# A nanobody series against the helical face of a bacterial protein

The starting design was a 116-residue nanobody, modelled with all three of its binding loops against a largely helical patch of a putative cytoplasmic protein from Gammaproteobacteria.

Target sequence: MSIQLKRIYDPVADNDGRRVLVDGMWPRGVKKADAALDDWYKSVAPSSDLRRWFGHDRDRWKKFCDCYRAELDASDNDDLVALREIVADQDVTLLFAARDTECNHAVVLKSWLEGAHERSAAHR

Starting nanobody: EVQLVESGGGLVQPGRSLTLSCAASGFTITDKIMGWYRQAPGKQRELVAAIYRIVTWYADSVKGRFTISRDNAKNSIYLQMNSLRPEDTALYYCAAFRAEDDSLYWGQGTQVTVSS

Co-folded model of the target and the binder:
Amino acid sequence: MSIQLKRIYDPVADNDGRRVLVDGMWPRGVKKADAALDDWYKSVAPSSDLRRWFGHDRDRWKKFCDCYRAELDASDNDDLVALREIVADQDVTLLFAARDTECNHAVVLKSWLEGAHERSAAHR
Amino acid sequence: EVQLVESGGGLVQPGRSLTLSCAASGFTITDKIMGWYRQAPGKQRELVAAIYRIVTWYADSVKGRFTISRDNAKNSIYLQMNSLRPEDTALYYCAAFRAEDDSLYWGQGTQVTVSS
């Protein structure tokens, strides 16, 4: 099973697998019918305080990663539980709207999910 | 209303320690980015230490000497300052990032003076 990252504005591809939006707000200019979206797990996104503090400022990127991981580690929300189950079972594409494809929350979430999957397998 | 009240500053000799305290009111610090900044005479205000939940980070000049912590029950943050140097002389400010304002909210500051 694999986790891919893609901007929601990029073309749908056959190898996308399950298409999951992980932004806290619906993307500008995207019709829901056209999104080819399997799930929208908005509660996995960074908190409003953290997101606004980060502001896509690359000087803050390293600390944003640390803070968002801390939010994910402490979280027990239903969206995050569902997302962890899906990525354990099938190929997933995490969709995001951010213009910066290298320094956005989906990059952190992918890495965190890969670590959570590894921890779950080790616990067994 | 929102207030940040610093305390614990003073005059100390080099090599000694101080603990600064910041009590917050008007909001709960639990899920806020909180920090300590300082401004020395003739210099710009600079970040010293910050805390968000369990994540902490420090200016390079204070790593290993200063420790930020928080007590959610007292709605307060602290700065333990060890091995103080004359260069640490500054007005120290407690700060909170508020998403509502997209900016840092500041206390009035507490003076730390490190001198023989």

Residues are numbered sequentially along each chain, not by an antibody scheme. In CDR1, K32 formed a salt bridge with target D49, and I33 lay against target W53. In CDR2, Y52 hydrogen-bonded to target S47 and E71, R53 rested on that same glutamate, and V55 and W57 between them covered target W53, K63, D66 and C67. In CDR3, F97 met target R52 and W53, A99 sat against target D49 and R52, and E100 lay near the like charge of target D49.

The structures and binding effects were all computed, so they are plausible estimates and not measurements. Each design was made from, and compared with, the best one so far, called the incumbent.

## 1. A to S at position 99

Binder A99 touched target D49 and R52, and its backbone hydrogen-bonded to the arginine. With serine in its place, predicted binding was reduced. The variant could not be positioned reliably, so its contacts were unknown. Serine adds a hydroxyl, which may have been costly to shield from water at a site suited to a methyl group.

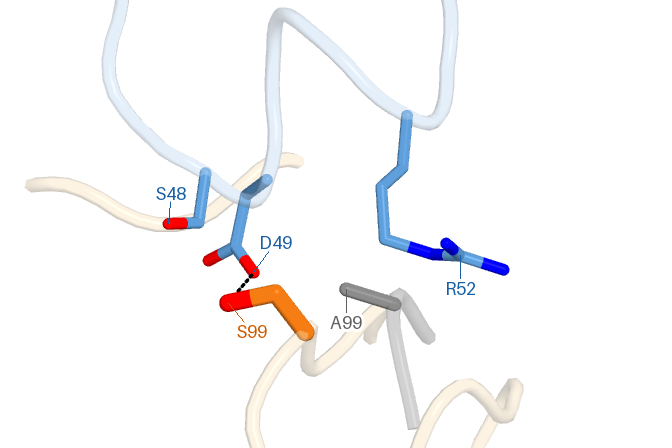
A to S at binder position 99, with the old side chain gray, the new one orange and target S48, D49 and R52 blue. Throughout, dashed lines are the polar contacts of just the one model drawn; the text goes by what most predictions agree on, which may be fewer bonds.

## 2. Y to M at position 52

Besides hydrogen-bonding to target S47 and E71, binder Y52 pressed against C67 and E71. The methionine design was a far poorer predicted binder and had no dependable pose. Methionine lacks both the rigid ring and the hydroxyl, so it probably could not reproduce this combination of packing and polar bonding.

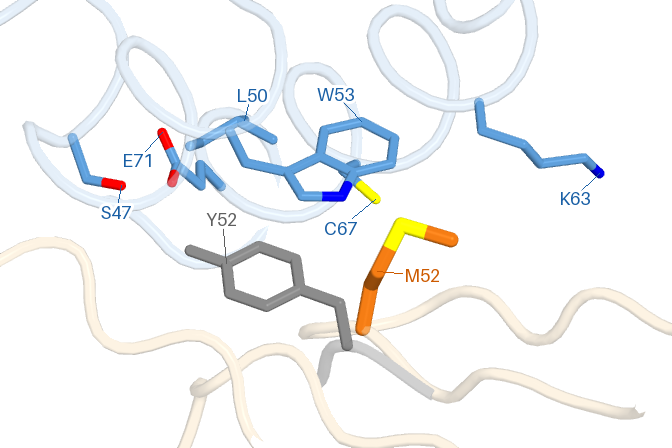
Y to M at position 52, laid onto the incumbent's pose, among target residues including S47, C67 and E71.

## 3. W to F at position 57

The indole of binder W57 spanned target W53, K63 and C67. Predicted binding was weaker after its replacement by phenylalanine. No trustworthy arrangement emerged, but the smaller ring presumably covered less of this broad surface.

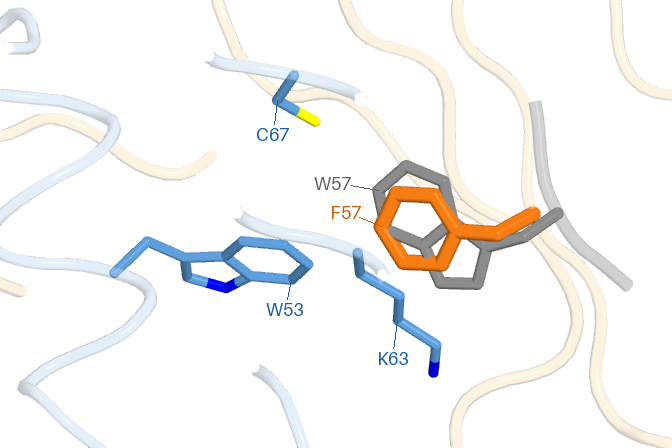
W to F at position 57, beside target W53, K63 and C67.

## 4. V to Y at position 55

Binder V55 rested on a target helix at D66 and C67. The design carrying tyrosine was predicted to bind much more weakly, and its placement was uncertain. A likely explanation was that the loop ran too close to the helix to admit an aromatic ring.

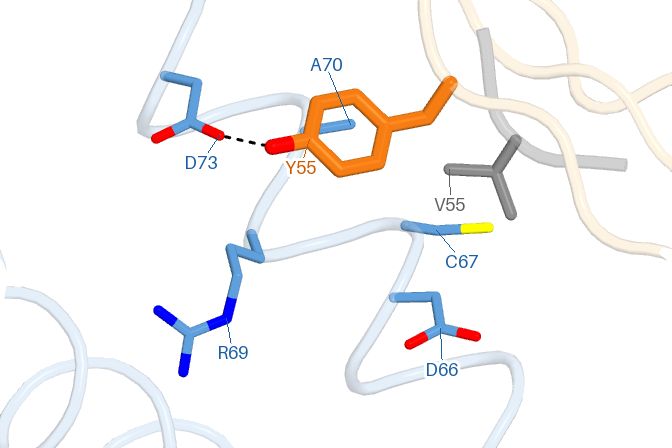
V to Y at position 55, with target D66, C67, R69, A70 and D73.

## 5. I to T at position 54 and T to S at position 56

Binder I54 only grazed target A70, while binder T56 had no consistent partner on the target. With both replaced, predicted binding was improved, and this design became the incumbent.

T54 still just brushed A70, and S56 remained without a steady contact, so the interface did not explain the gain. A more polar side chain may have suited the edge of the site, or the loop may have settled more easily. Neither replacement could be credited separately.

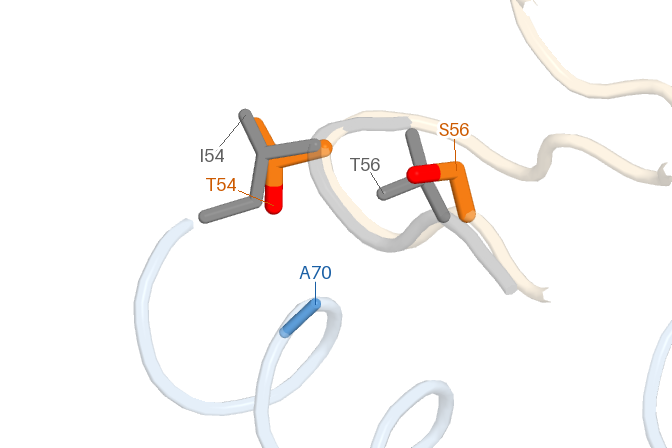
I to T at position 54 and T to S at position 56, with target A70.

## 6. A to Q at position 99

In the model of the new incumbent, binder A99 leaned on target D49. Glutamine made the design a poorer predicted binder. The new residue lay against target R52 instead of D49, suggesting that a longer, polar side chain could not settle where alanine had.

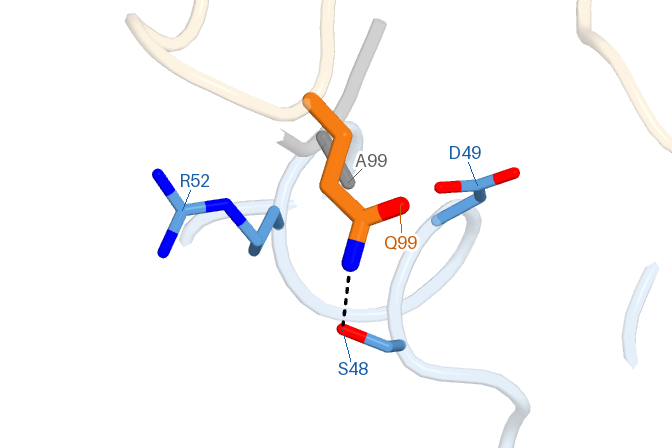
A to Q at position 99, near target S48, D49 and R52.

## 7. V to L at position 55

Leucine replaced the binder valine that met target D66 and C67. Predicted binding was much weaker, and the contacts could not be assigned. Leucine is also nonpolar, but it is longer and branches farther from the backbone. Together with the tyrosine design, this pointed to a tight limit on size or shape.

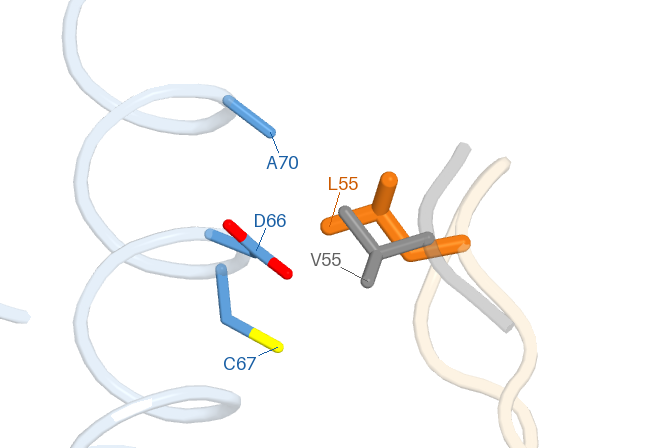
V to L at position 55, beside target D66, C67 and A70.

## 8. I to L at position 33 and R to K at position 53

Binder I33 contacted target W53, and binder R53 lay along target E71. The doubly replaced design was predicted to bind far worse, with no well-defined pose. Both replacements preserved chemical class, so altered shape was a plausible cause, although the pair did not reveal which mattered.

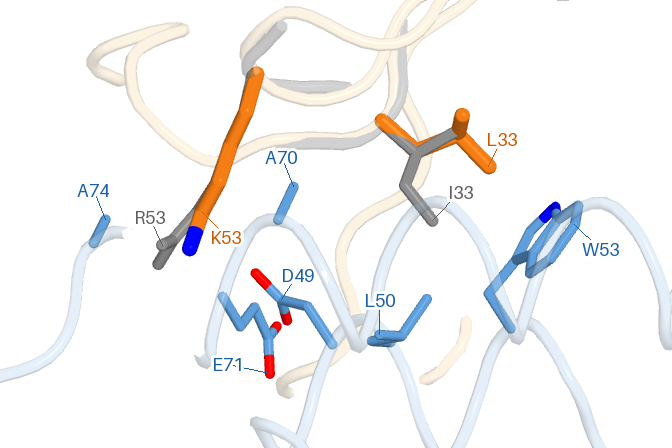
I to L at position 33 and R to K at position 53, laid onto the incumbent's pose, with target residues including L50, W53 and E71.

## 9. L to Y at position 104

Binder L104, in CDR3, made no lasting contact with the target. With tyrosine there, the design was predicted to bind more tightly and became the incumbent, retaining T54 and S56.

Y104 lightly touched target W53 and R60. An aromatic ring can associate with both tryptophan and arginine, so it may have extended the rim of the interface, though such marginal contact was only a partial explanation.

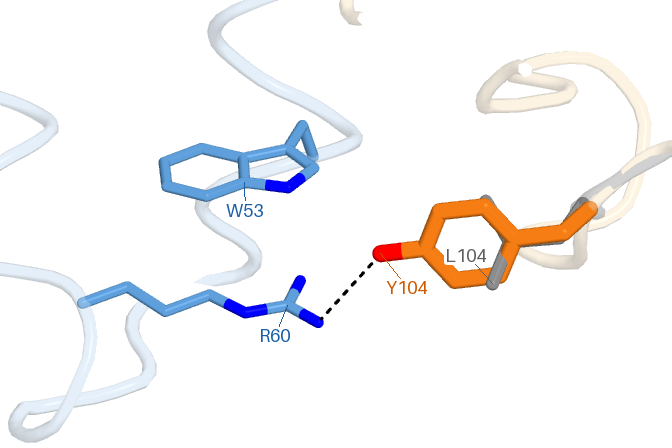
L to Y at position 104, with target W53 and R60.

## 10. Y to R at position 52 and Y to T at position 104

Binder Y52 engaged target S47, C67 and E71, while binder Y104 skimmed target W53 and R60. Replacing both left predicted binding greatly reduced and the pose unresolved. Arginine might in principle have paired with E71, but it cannot mimic a phenol ring. The earlier methionine design made position 52 the likelier cause, without excluding a contribution from position 104.

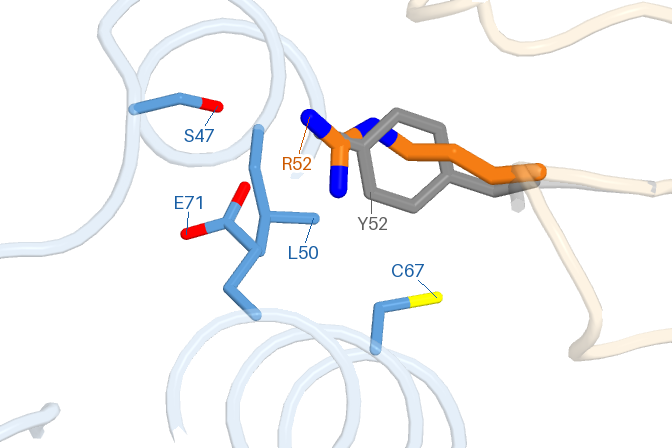
Y to R at position 52, laid onto the incumbent's pose, with target S47, L50, C67 and E71.

## 11. W to F at position 57

This replacement was now made in the current incumbent, where binder W57 still covered target W53, K63 and C67. The result was a much poorer predicted binder. Phenylalanine reached W53 and K63 but lost C67, supporting the inference that it took the larger indole to bridge the patch.

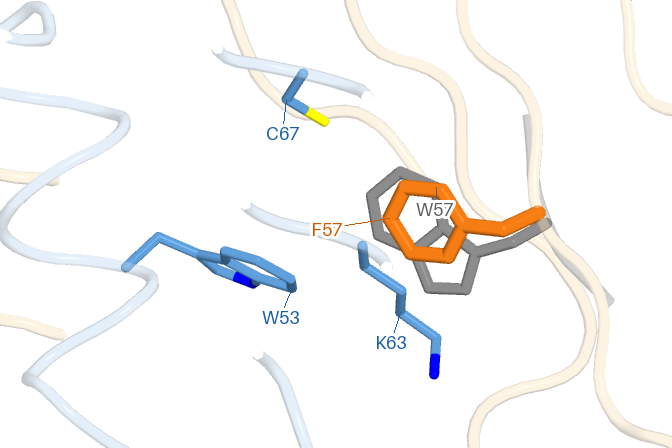
W to F at position 57, shown with target W53, K63 and C67.

## 12. V to Y at position 55 and A to L at position 99

Binder V55 sat on target D66 and C67, and binder A99 met target D49 and R52, with a backbone hydrogen bond to the latter. Predicted binding was far weaker with both enlarged. No reliable complex was obtained. Tyrosine at 55 had already caused a large loss alone, so crowding there could have sufficed, and the leucine's share remained unknown.

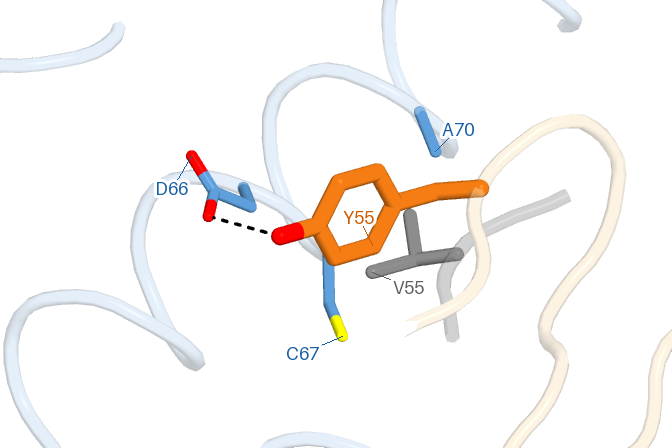
V to Y at position 55, near target D66, C67 and A70.

## 13. I to L at position 33

In this incumbent, binder I33 nestled against target L50 and W53. The leucine design was predicted to bind much worse. L33 kept contact with W53 but lost L50. Because the two side chains are isomers, the position of the branch probably determined the fit. This replacement might also have accounted for the loss in design 8.

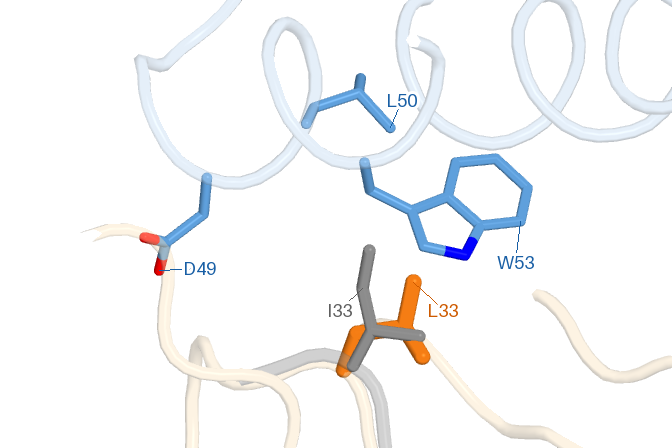
I to L at position 33, beside target D49, L50 and W53.

## 14. A to W at position 99

Tryptophan replaced the binder alanine that adjoined target D49 and R52 and hydrogen-bonded to R52 through its backbone. Predicted binding was reduced.

W99 retained only the contact with D49. Elsewhere, binder W57 parted from target W53, and binder D102 lost a salt bridge with target R52. The bulky ring seemed to have disturbed the seating of the nanobody beyond its own site.

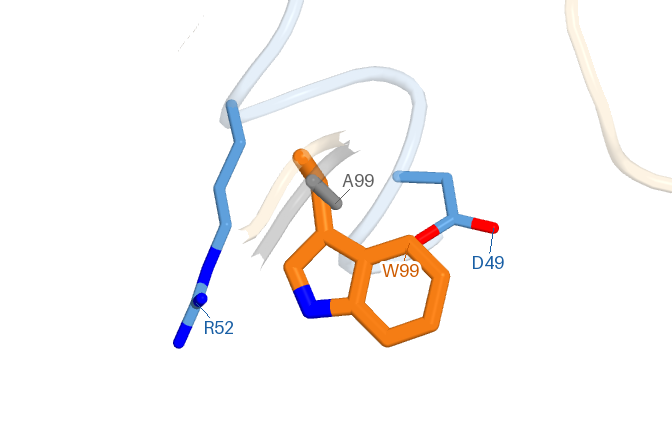
A to W at position 99, with target D49 and R52.

## 15. D to E at position 102

Binder D102, in CDR3, formed a salt bridge with target R52. With glutamate, predicted binding was stronger, and the design became the incumbent. E102 preserved the salt bridge and also packed against the arginine. Its extra methylene group probably provided the reach to lie alongside R52 while keeping the charges paired.

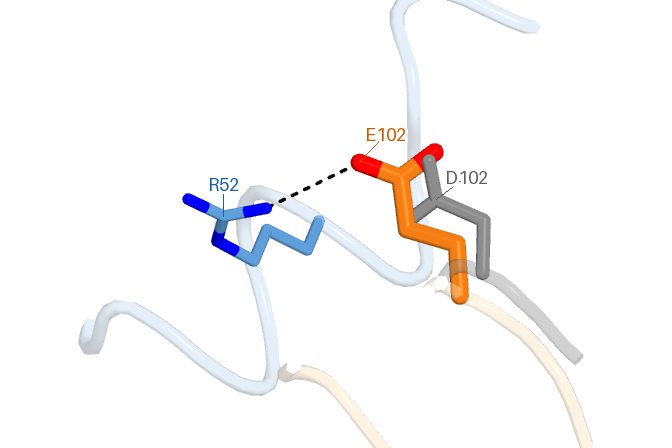
D to E at position 102, beside target R52.

## 16. I to R at position 33

Binder I33 occupied the nonpolar patch formed by target L50 and W53. The arginine design was predicted to bind far more weakly, and its orientation was left in doubt. A long, charged side chain was presumably ill suited to a site where even leucine had fitted poorly.

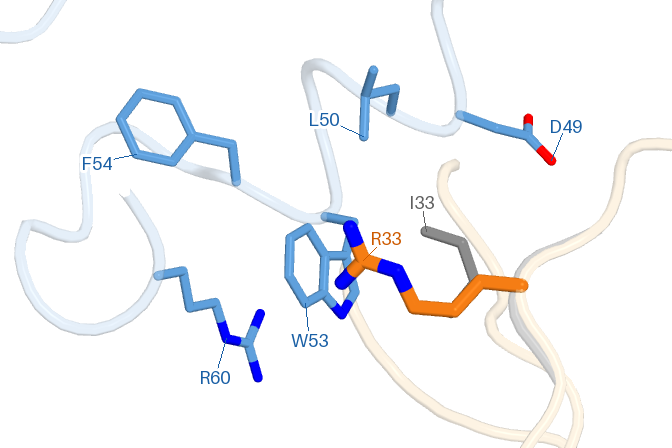
I to R at position 33, laid onto the incumbent's pose, with target D49, L50, W53, F54 and R60.

## What the predictions favored

Design 15 was the best of the series and a far better predicted binder than the start, although its modelled interface was only moderately confident. It carried I to T at position 54, T to S at position 56, D to E at position 102 and L to Y at position 104.

Final nanobody: EVQLVESGGGLVQPGRSLTLSCAASGFTITDKIMGWYRQAPGKQRELVAAIYRTVSWYADSVKGRFTISRDNAKNSIYLQMNSLRPEDTALYYCAAFRAEDESYYWGQGTQVTVSS

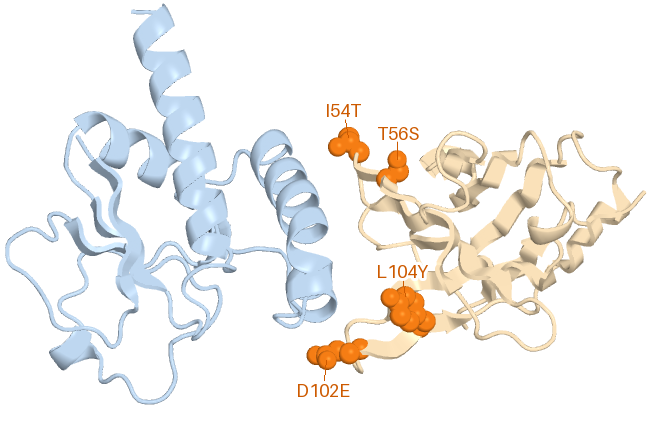
The whole final complex, with the target pale blue, the binder pale orange and the side chains that differ from the start as orange spheres.

The predictions favored a closely fitted core. On the binder, this meant isoleucine at 33 for target L50 and W53, tyrosine at 52 to hydrogen-bond with target S47 and E71, compact valine at 55 against target D66 and C67, and tryptophan at 57 to span target W53, K63 and C67. Small, nonpolar alanine was preferred at 99, beside target D49 and R52. Binder K32, R53 and F97 also lined the interface, but none was varied alone.

Predicted gains came around this core, from glutamate at 102 paired with target R52, tyrosine at 104 near target W53 and R60, and the small polar pair T54 and S56. The predictions argued against added bulk at 55, larger or more polar residues at 99, a smaller ring at 57, loss of the phenol at 52, and either altered branching or a positive charge at 33.